# Mutating a minibinder against PilT

The starting design was a 79-residue minibinder modelled against the twitching motility protein PilT from the Bacteroidota/Chlorobiota group, possibly a single domain of it. All structures and binding effects described here were computed, and none was measured.

Target sequence: MASKIFIDTDVIIDLLIDRQPHAIAASILFDLADKNELKVYTSSLCFNNVHYILRKELGDRKTRAVIGELLEIVEVLSVSGKDISNAVTSEFKDFEDAIQHSVAISEKGINAIVTRNTKDYKKSKIAVFNSDTYVQMIVNGAR

Starting binder: MRLLRLLVRLMIHREFPDTVKRFKVSYDPERNRFIITFYTKDGDEFRLEIKDPDGDFFMQTRIIVRELKSAFKEFLKSQ

In silico complex, binder last:
């Protein structure tokens, strides 16, 4: 049974622009997803941010091609009006993080959120890691 | 192979702009090798077979892309 994790935008960006210090660990997570050894979820909200960042470098057409390839590796969850309502009343400091958290906890079986900024998710109802710490946990558990 | 194709696309755009018209990535399971082919805008064909570095699943795709970048740079110098 493959573990199910939710990743936010910054993990995707770490991979796509090779952003240190977490790019290597992010790549490992995506290798595991590509091999079906890890089920990686994200929200549809992330792709607006991904497009905005990448289009500056690649332009719209090439960015859409990259997003299309990402969709073959990660599973995308919808953002609902209920996720917005949950975010409005949440104790999260960052509104976008509140939305992302609501999406992640609504999908059955997701046991971890992986994010560059774990402090932003202090109020999370499920375990939070950065890419390096999640990968380290996998290595230790496989022992 | 999906991650490999994605990262090769990014590497081509960043390191070799306006050089590659299209590329193909495939895998030969009998020989445990990745086969990557670049078709250049000048009409040349570059082909590289890379042994799958099985046994280190944490960095396989990044290693392949690094080797490919180095080999293609050398190919271009020889043209």
């Amino acid at each position: 049974m493959a573990s199910k994790i939710f990743i936010d935008t910054d993990v995707i960006i770490d991979l796509l622009i090779d952003r240190q210090p977490h790019a290597i660990a992010a790549s490992i997570l995506f290798d595991l997803a590509d091999k079906n050894e890890l089920k990686v979820y994200t929200s549809s909200l992330c792709f607006n941010n991904v497009h905005y960042i990448l289009r500056k470098e690649l332009g719209d057409r090439k960015t859409r091609a990259v997003i299309g390839e990402l969709l073959e590796i990660v599973e995308v969850l919808s953002v609902s009006g209920k996720d917005i309502s949950n975010a409005v009343t949440s104790e999260f400091k960052d509104f976008e993080d509140a939305i992302q958290h609501s999406v992640a906890i609504s999908e059955k079986g997701i046991n971890a959120i992986v994010t560059r900024n774990t402090k932003d998710y202090k109020k999370s109802k499920i375990a939070v890691f950065n890419s390096d710490t999640y990968v380290q946990m996998i290595v230790n558990g496989a022992r | 192979m999906r991650l490999l194709r994605l990262l090769v696309r990014l590497m081509i755009h960043r390191e070799f702009p306006d050089t590659v018209k299209r590329f193909k990535v495939s895998y030969d399971p009998e020989r445990n090798r990745f086969i990557i082919t670049f078709y250049t805008k000048d009409g040349d064909e570059f082909r590289l077979e890379i042994k799958d570095p099985d046994g280190d699943f944490f960095m396989q795709t990044r290693i392949i892309v690094r080797e490919l970048k180095s080999a293609f740079k050398e190919f271009l110098k020889s043209q």

The binder's first helix lay across a largely helical site, setting leucines against target Leu15, Leu16, Phe30, Leu70 and Ile73, and arginines against Asp34, Glu57 and Glu69. A binder loop and the second helix reached target Asp18, Ile28, Asp31 and Leu32. Each design mutated the best binder so far, called the parent.

## Design 1: R2Y and F58L

Binder Arg2 formed a salt bridge with target Asp34, while loop residue Phe58 rested on target Ile28, Val135 and Val139. The modelled interaction barely changed, and the parent stayed. Tyr2 lost the bridge but kept a backbone hydrogen bond to Asp34, and Leu58 still reached Ile28 and Val139. Neither original side chain seemed essential.

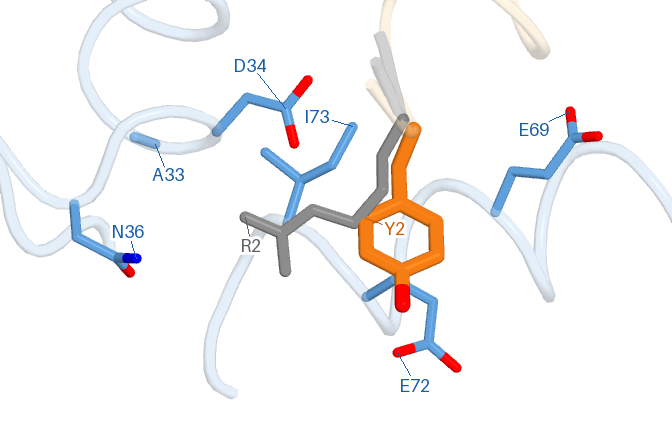
R2Y near target Asp34, Glu72 and Ile73, with the old side chain gray, the new one orange and target residues blue. Dashes in these pictures mark polar contacts in a single prediction; only those that persist from model to model count as bonds in the text.

## Design 2: L3I and R14K

In the first helix, Leu3 nestled among target Leu15, Phe30, Asp31, Asp34 and Ile73, and Arg14 bonded to target Glu57 and the Leu16 backbone. The modelled interaction became far weaker, so both mutations were dropped. No reliable binding arrangement emerged. Isoleucine branches closer to the backbone and lysine offers fewer hydrogen bonds, so either could have been responsible.

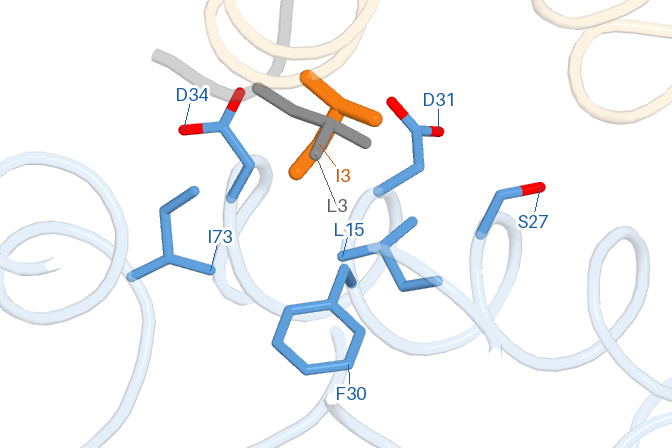
L3I with target Leu15, Phe30, Asp34 and Ile73.

## Design 3: R2K and F57R

Binder Arg2 paired with target Asp34, and loop residue Phe57 leaned on target Leu32. With both replaced, the modelled interaction grew stronger, and this design became the parent. Lys2 gave up the salt bridge but still lay against Glu72 and Ile73. Arg57 gained a bridge to target Glu37 and a backbone hydrogen bond with Lys35. A polar residue may have suited this charged edge, although neither mutation was tested alone.

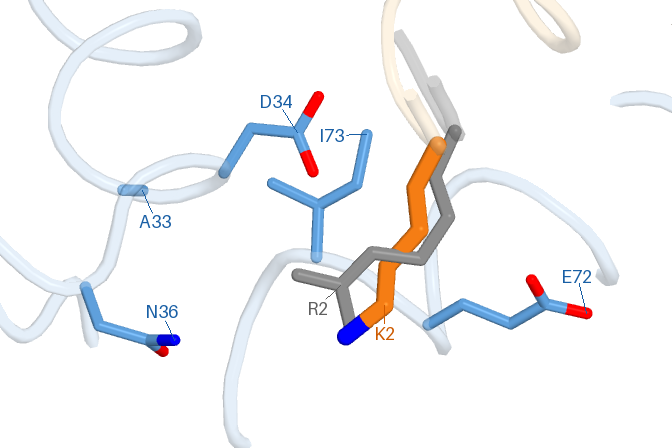
R2K beside target Asp34, Glu72 and Ile73.

## Design 4: L6R and F58Q

In the new parent, Leu6 touched target Val66, Glu69 and Leu70, and Phe58 touched target Ile138, Val139 and Ala142. The modelled interaction weakened sharply, and the parent was kept. The binder could not be placed with confidence, plausibly because polar groups now faced two largely hydrophobic patches.

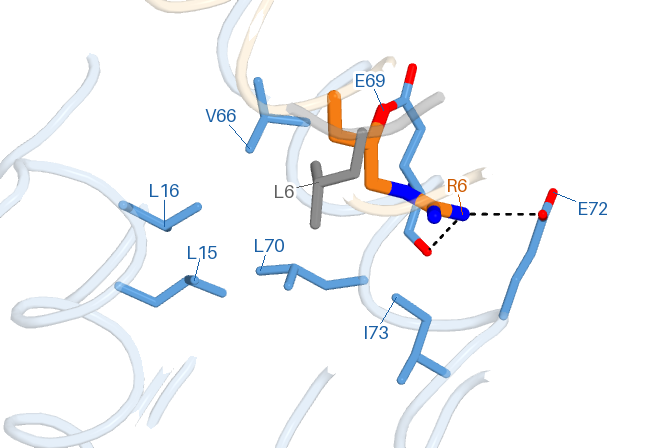
L6R among target Leu16, Val66, Glu69 and Leu70.

## Design 5: R9M and H13Y

Along the first helix, Arg9 touched target Ala65 and Val66 and bridged to Glu69, while His13 met target Leu58 and Lys62. These mutations strengthened the modelled interaction and were carried forward as the new parent. Met9 kept the same neighbours, and binder Arg5 took over the Glu69 bridge. Tyr13 extended to Ala65 and Val66. Together they probably covered this nonpolar stretch more fully.

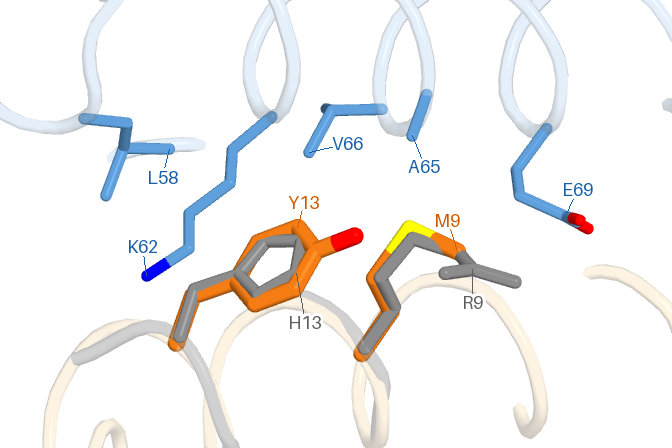
R9M and H13Y along target Leu58, Lys62, Ala65, Val66 and Glu69.

## Design 6: L3H and Q60R

Binder Leu3 sat between target Leu15, Phe30 and Ile73, whereas loop residue Gln60 only grazed target Asp31. The modelled interaction came out weaker, and the design was set aside. His3 hydrogen-bonded to Asp31 but lost Leu15 and Ile73, and Arg60 merely brushed target Lys35. The new bond apparently did not repay the lost hydrophobic contact.

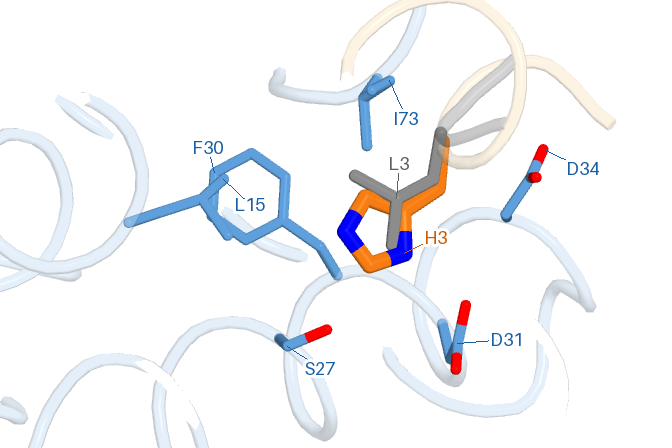
L3H with target Leu15, Phe30, Asp31 and Ile73.

## Design 7: L3Y and L10A

Binder Leu3 occupied the hollow by target Phe30, and Leu10, two turns along, covered target Leu16 and Val66. The modelled interaction weakened, leaving the parent in place. Tyr3 kept leucine's contacts and added a hydrogen bond to target Ser27, but Ala10 hardly reached Leu16. Lost packing at position 10 was a likely cost, though tyrosine's bulk may also have mattered.

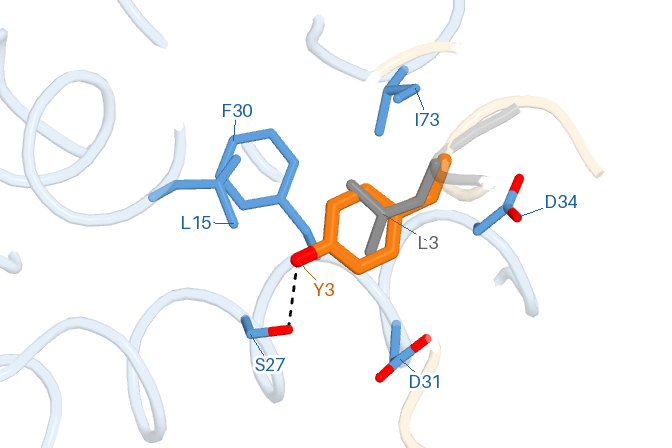
L3Y with target Leu15, Ser27, Phe30 and Ile73.

## Design 8: L6M and R62K

Binder Leu6 contacted target Leu16, Val66 and Glu69, and Arg62, in the second helix, bridged to target Asp18. The modelled interaction held about steady, and the parent remained. Met6 added target Leu70, and the new lysine preserved the bridge. Both replacements retained the original chemistry, which probably explained the tolerance.

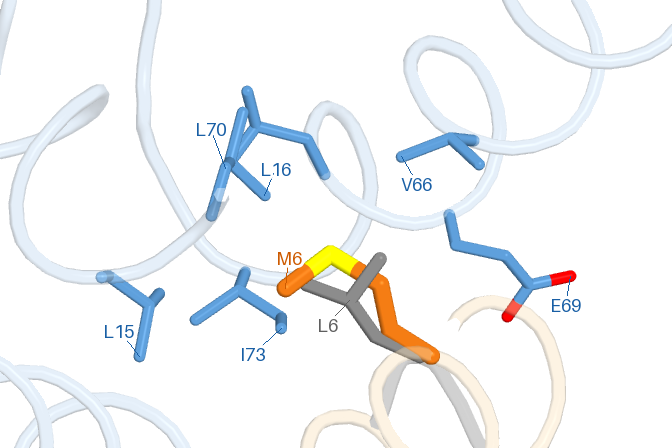
L6M among target Leu16, Val66, Glu69 and Leu70.

## Design 9: Y13H and P17V

Binder Tyr13 spanned target Leu58, Lys62, Ala65 and Val66, while loop residue Pro17 just skimmed Lys62. A much weaker modelled interaction followed, and neither mutation was kept. The binder shifted, and neither new residue held a stable contact. Histidine had made contacts in earlier parents, so losing proline's rigidity may have compounded the smaller ring.

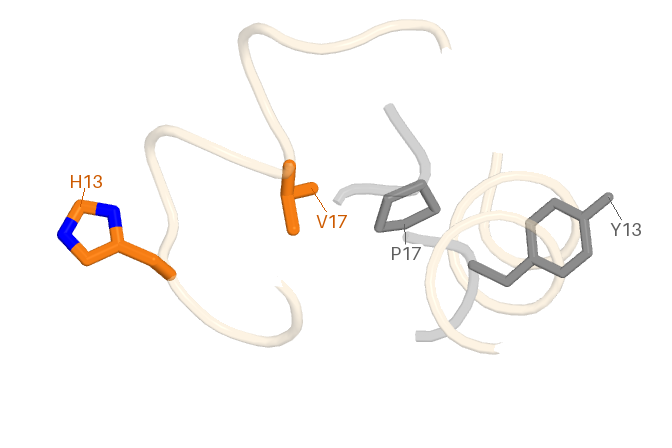
Y13H and P17V, with the old binder laid onto the new pose and no target residue close enough to draw.

## Design 10: L6F and R62K

Binder Leu6 lay on target Leu16, Val66 and Glu69, and Arg62 met target Asp18 and Ile24. The modelled interaction was far weaker, so the parent stood. Phe6 added target Leu15 and Leu70, but binder Leu3 lost Leu15 and the new lysine disengaged. Because R62K was tolerated in design 8, crowding by the ring was the likelier cause.

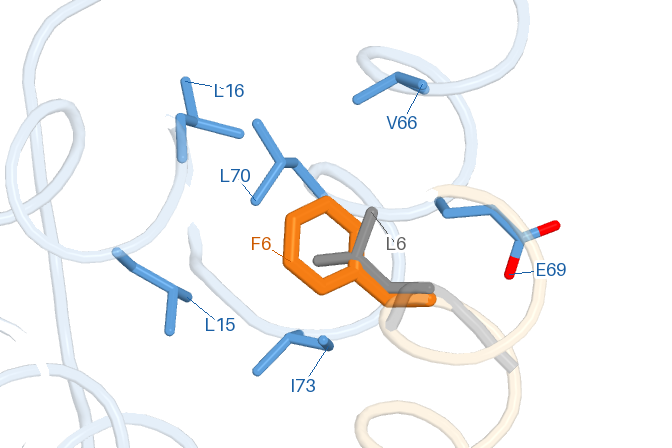
L6F among target Leu15, Leu16, Val66 and Leu70.

## Design 11: M9R and Y13Q

Binder Met9 and Tyr13 shared target Ala65 and Val66, with the tyrosine also reaching Leu58 and Lys62. Replacing them weakened the modelled interaction, and the pair was discarded. Arg9 reclaimed the Glu69 bridge from binder Arg5, but Gln13 retained only target Lys62. Nonpolar coverage seemed more valuable here than a rearranged salt bridge.

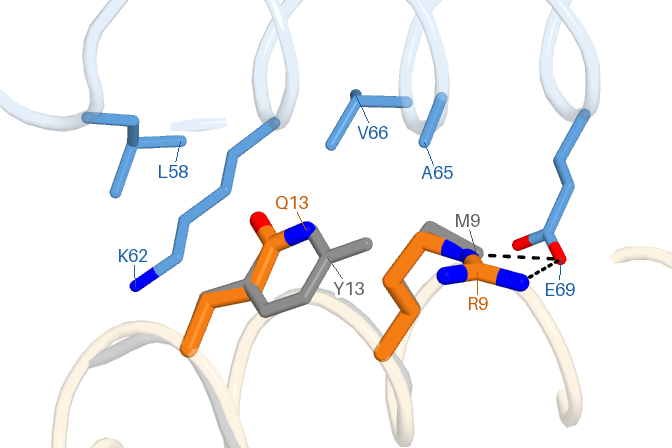
M9R and Y13Q along target Leu58, Lys62, Val66 and Glu69.

## Design 12: F58Y and T61S

Binder Phe58 rested on target Ile28, Ile138 and Val139, and Thr61, in the second helix, hydrogen-bonded to target Asp31. The modelled interaction was essentially unchanged, and the parent stayed. Tyr58 kept Ile28 and Val139, while Ser61 only grazed Asp31, suggesting that the hydrogen bond contributed little.

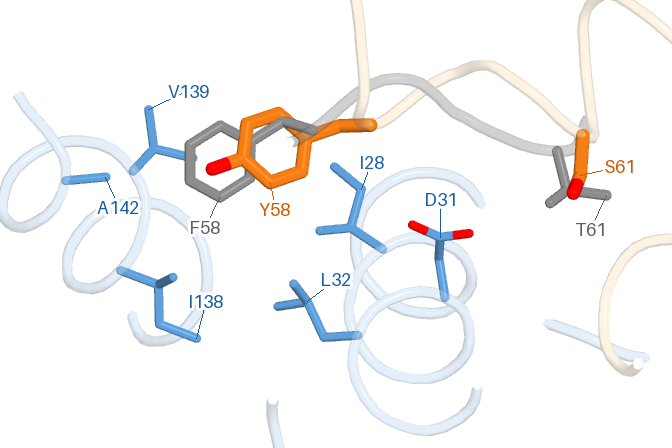
F58Y and T61S near target Ile28, Asp31 and Val139.

## Design 13: L10V and R62Q

Binder Leu10 covered target Leu16 and Val66, and Arg62 paired with target Asp18. The modelled interaction stayed at about the same strength, so nothing was carried forward. Val10 kept both partners. Gln62 traded the salt bridge for hydrogen bonds involving target Leu15 and Ser27, which may have compensated.

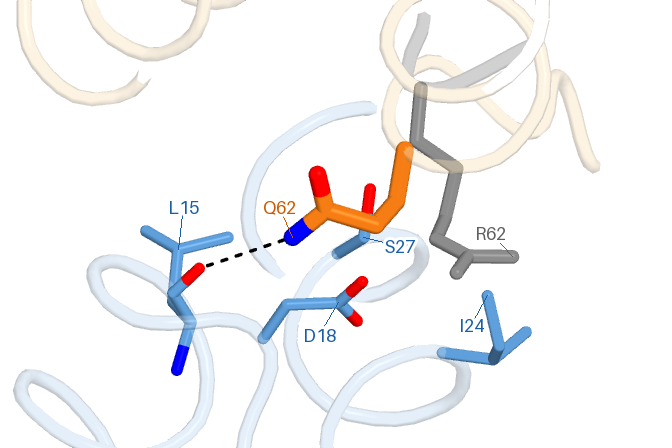
R62Q near target Leu15, Asp18, Ile24 and Ser27.

## Design 14: L10I and R57I

Binder Leu10 sat on target Leu16 and Val66, while Arg57 bonded to target Lys35 and Glu37. There was little change in the modelled interaction, and the parent was retained. Ile10 added target Leu54, and Ile57 scarcely touched Lys35. Either extra packing offset the lost bridge, or that bridge mattered less than design 3 suggested.

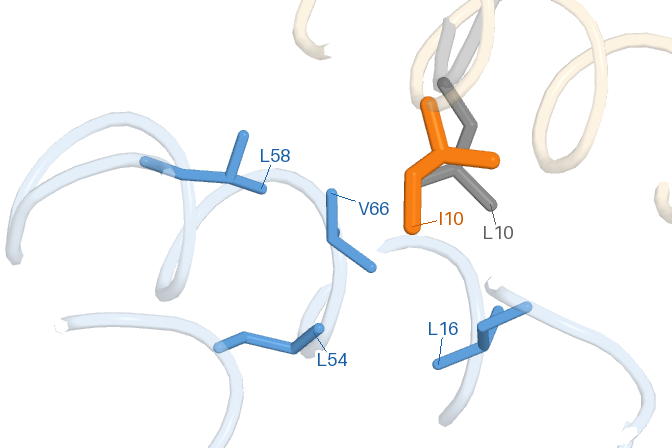
L10I with target Leu16, Leu54, Leu58 and Val66.

## Design 15: L10P and F58I

Binder Leu10 met target Leu16 and Val66 from within the first helix, and Phe58 met target Ile28, Ile138 and Val139. The modelled interaction became much weaker, and both mutations were dropped. Pro10 kept its neighbours, but Ile58 moved toward target Ser27 and Asp31, and binder Lys2 and Leu3 lost contacts with Asp34. Proline lacks the backbone hydrogen a helix needs and may have distorted this one, though Ile58 could have contributed.

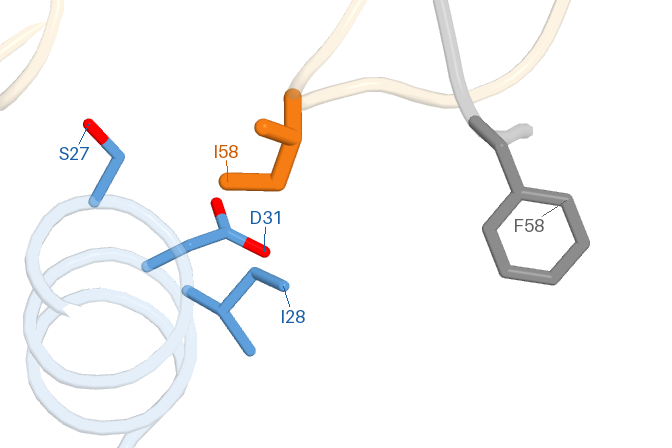
F58I near target Ser27, Ile28 and Asp31, with the old binder laid onto the new pose.

## Design 16: L6F and Q60K

Binder Leu6 touched target Leu16, Val66 and Glu69, and Gln60 lightly brushed target Asp31. The modelled interaction got weaker, and the parent was kept. Lys60 found no lasting partner. Phe6 spread onto target Leu15, Leu70 and Ile73, while binder Leu3 again lost Leu15, supporting the idea that the ring crowded its neighbour.

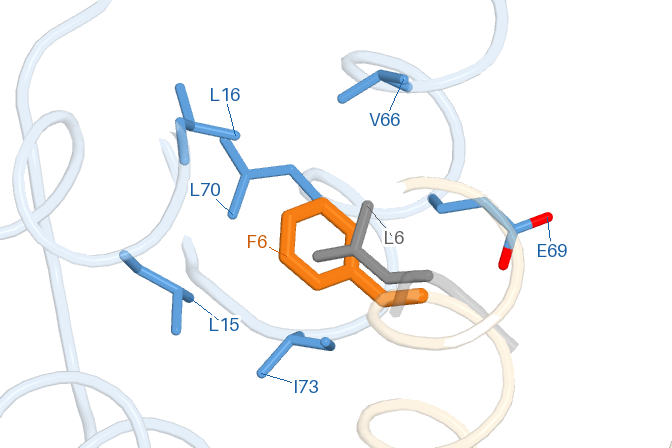
L6F with target Leu15, Leu16, Leu70 and Ile73.

## Design 17: F58Y and T61A

Binder Phe58 lay against target Ile28, Ile138 and Val139, and Thr61 bonded to target Asp31. The modelled interaction remained about level, leaving the parent unchanged. Tyr58 behaved as before, and Ala61 made no consistent contact. Matching design 12 without a hydroxyl at position 61 suggested that this group was dispensable.

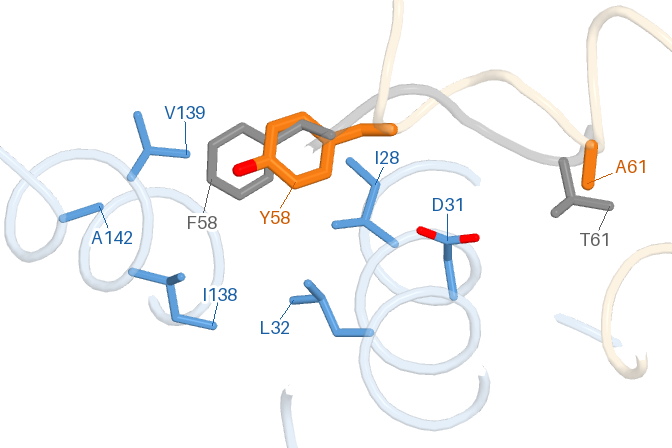
F58Y and T61A near target Ile28, Asp31 and Val139.

## The best design and what the target favors

Design 5 was best overall, carrying R2K, R9M, H13Y and F57R. Its modelled interaction was far stronger than the starting design's, and its interface was predicted with confidence.

Final binder: MKLLRLLVMLMIYREFPDTVKRFKVSYDPERNRFIITFYTKDGDEFRLEIKDPDGDRFMQTRIIVRELKSAFKEFLKSQ

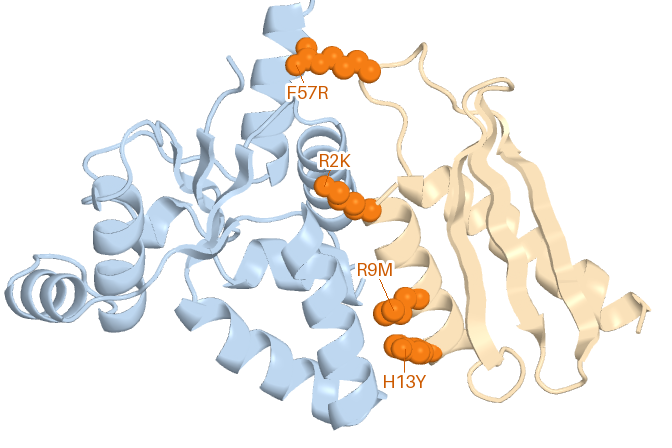
The final complex, with the target pale blue, the binder pale orange and side chains differing from the start as orange spheres.

The predictions favored an intact first helix with a well-fitted hydrophobic face. That meant leucine at binder position 3 against target Leu15, Phe30 and Ile73, leucine or methionine at 6, and leucine, isoleucine or valine at 10 over target Leu16 and Val66. Met9 with Tyr13 was the preferred cover for target Leu58, Ala65 and Val66. Binder Arg14 by target Glu57 seemed worth keeping, though it was never changed alone.

The edges were more forgiving. Binder position 58 accepted phenylalanine, tyrosine or leucine against target Ile28 and Val139, and positions 2, 57, 61 and 62 could each lose a polar contact without a clear predicted cost. Because mutations came in pairs, the warnings are inferences, but the predictions argued against replacing Leu3, putting phenylalanine or a charge at 6, using alanine or proline at 10, and giving up Tyr13.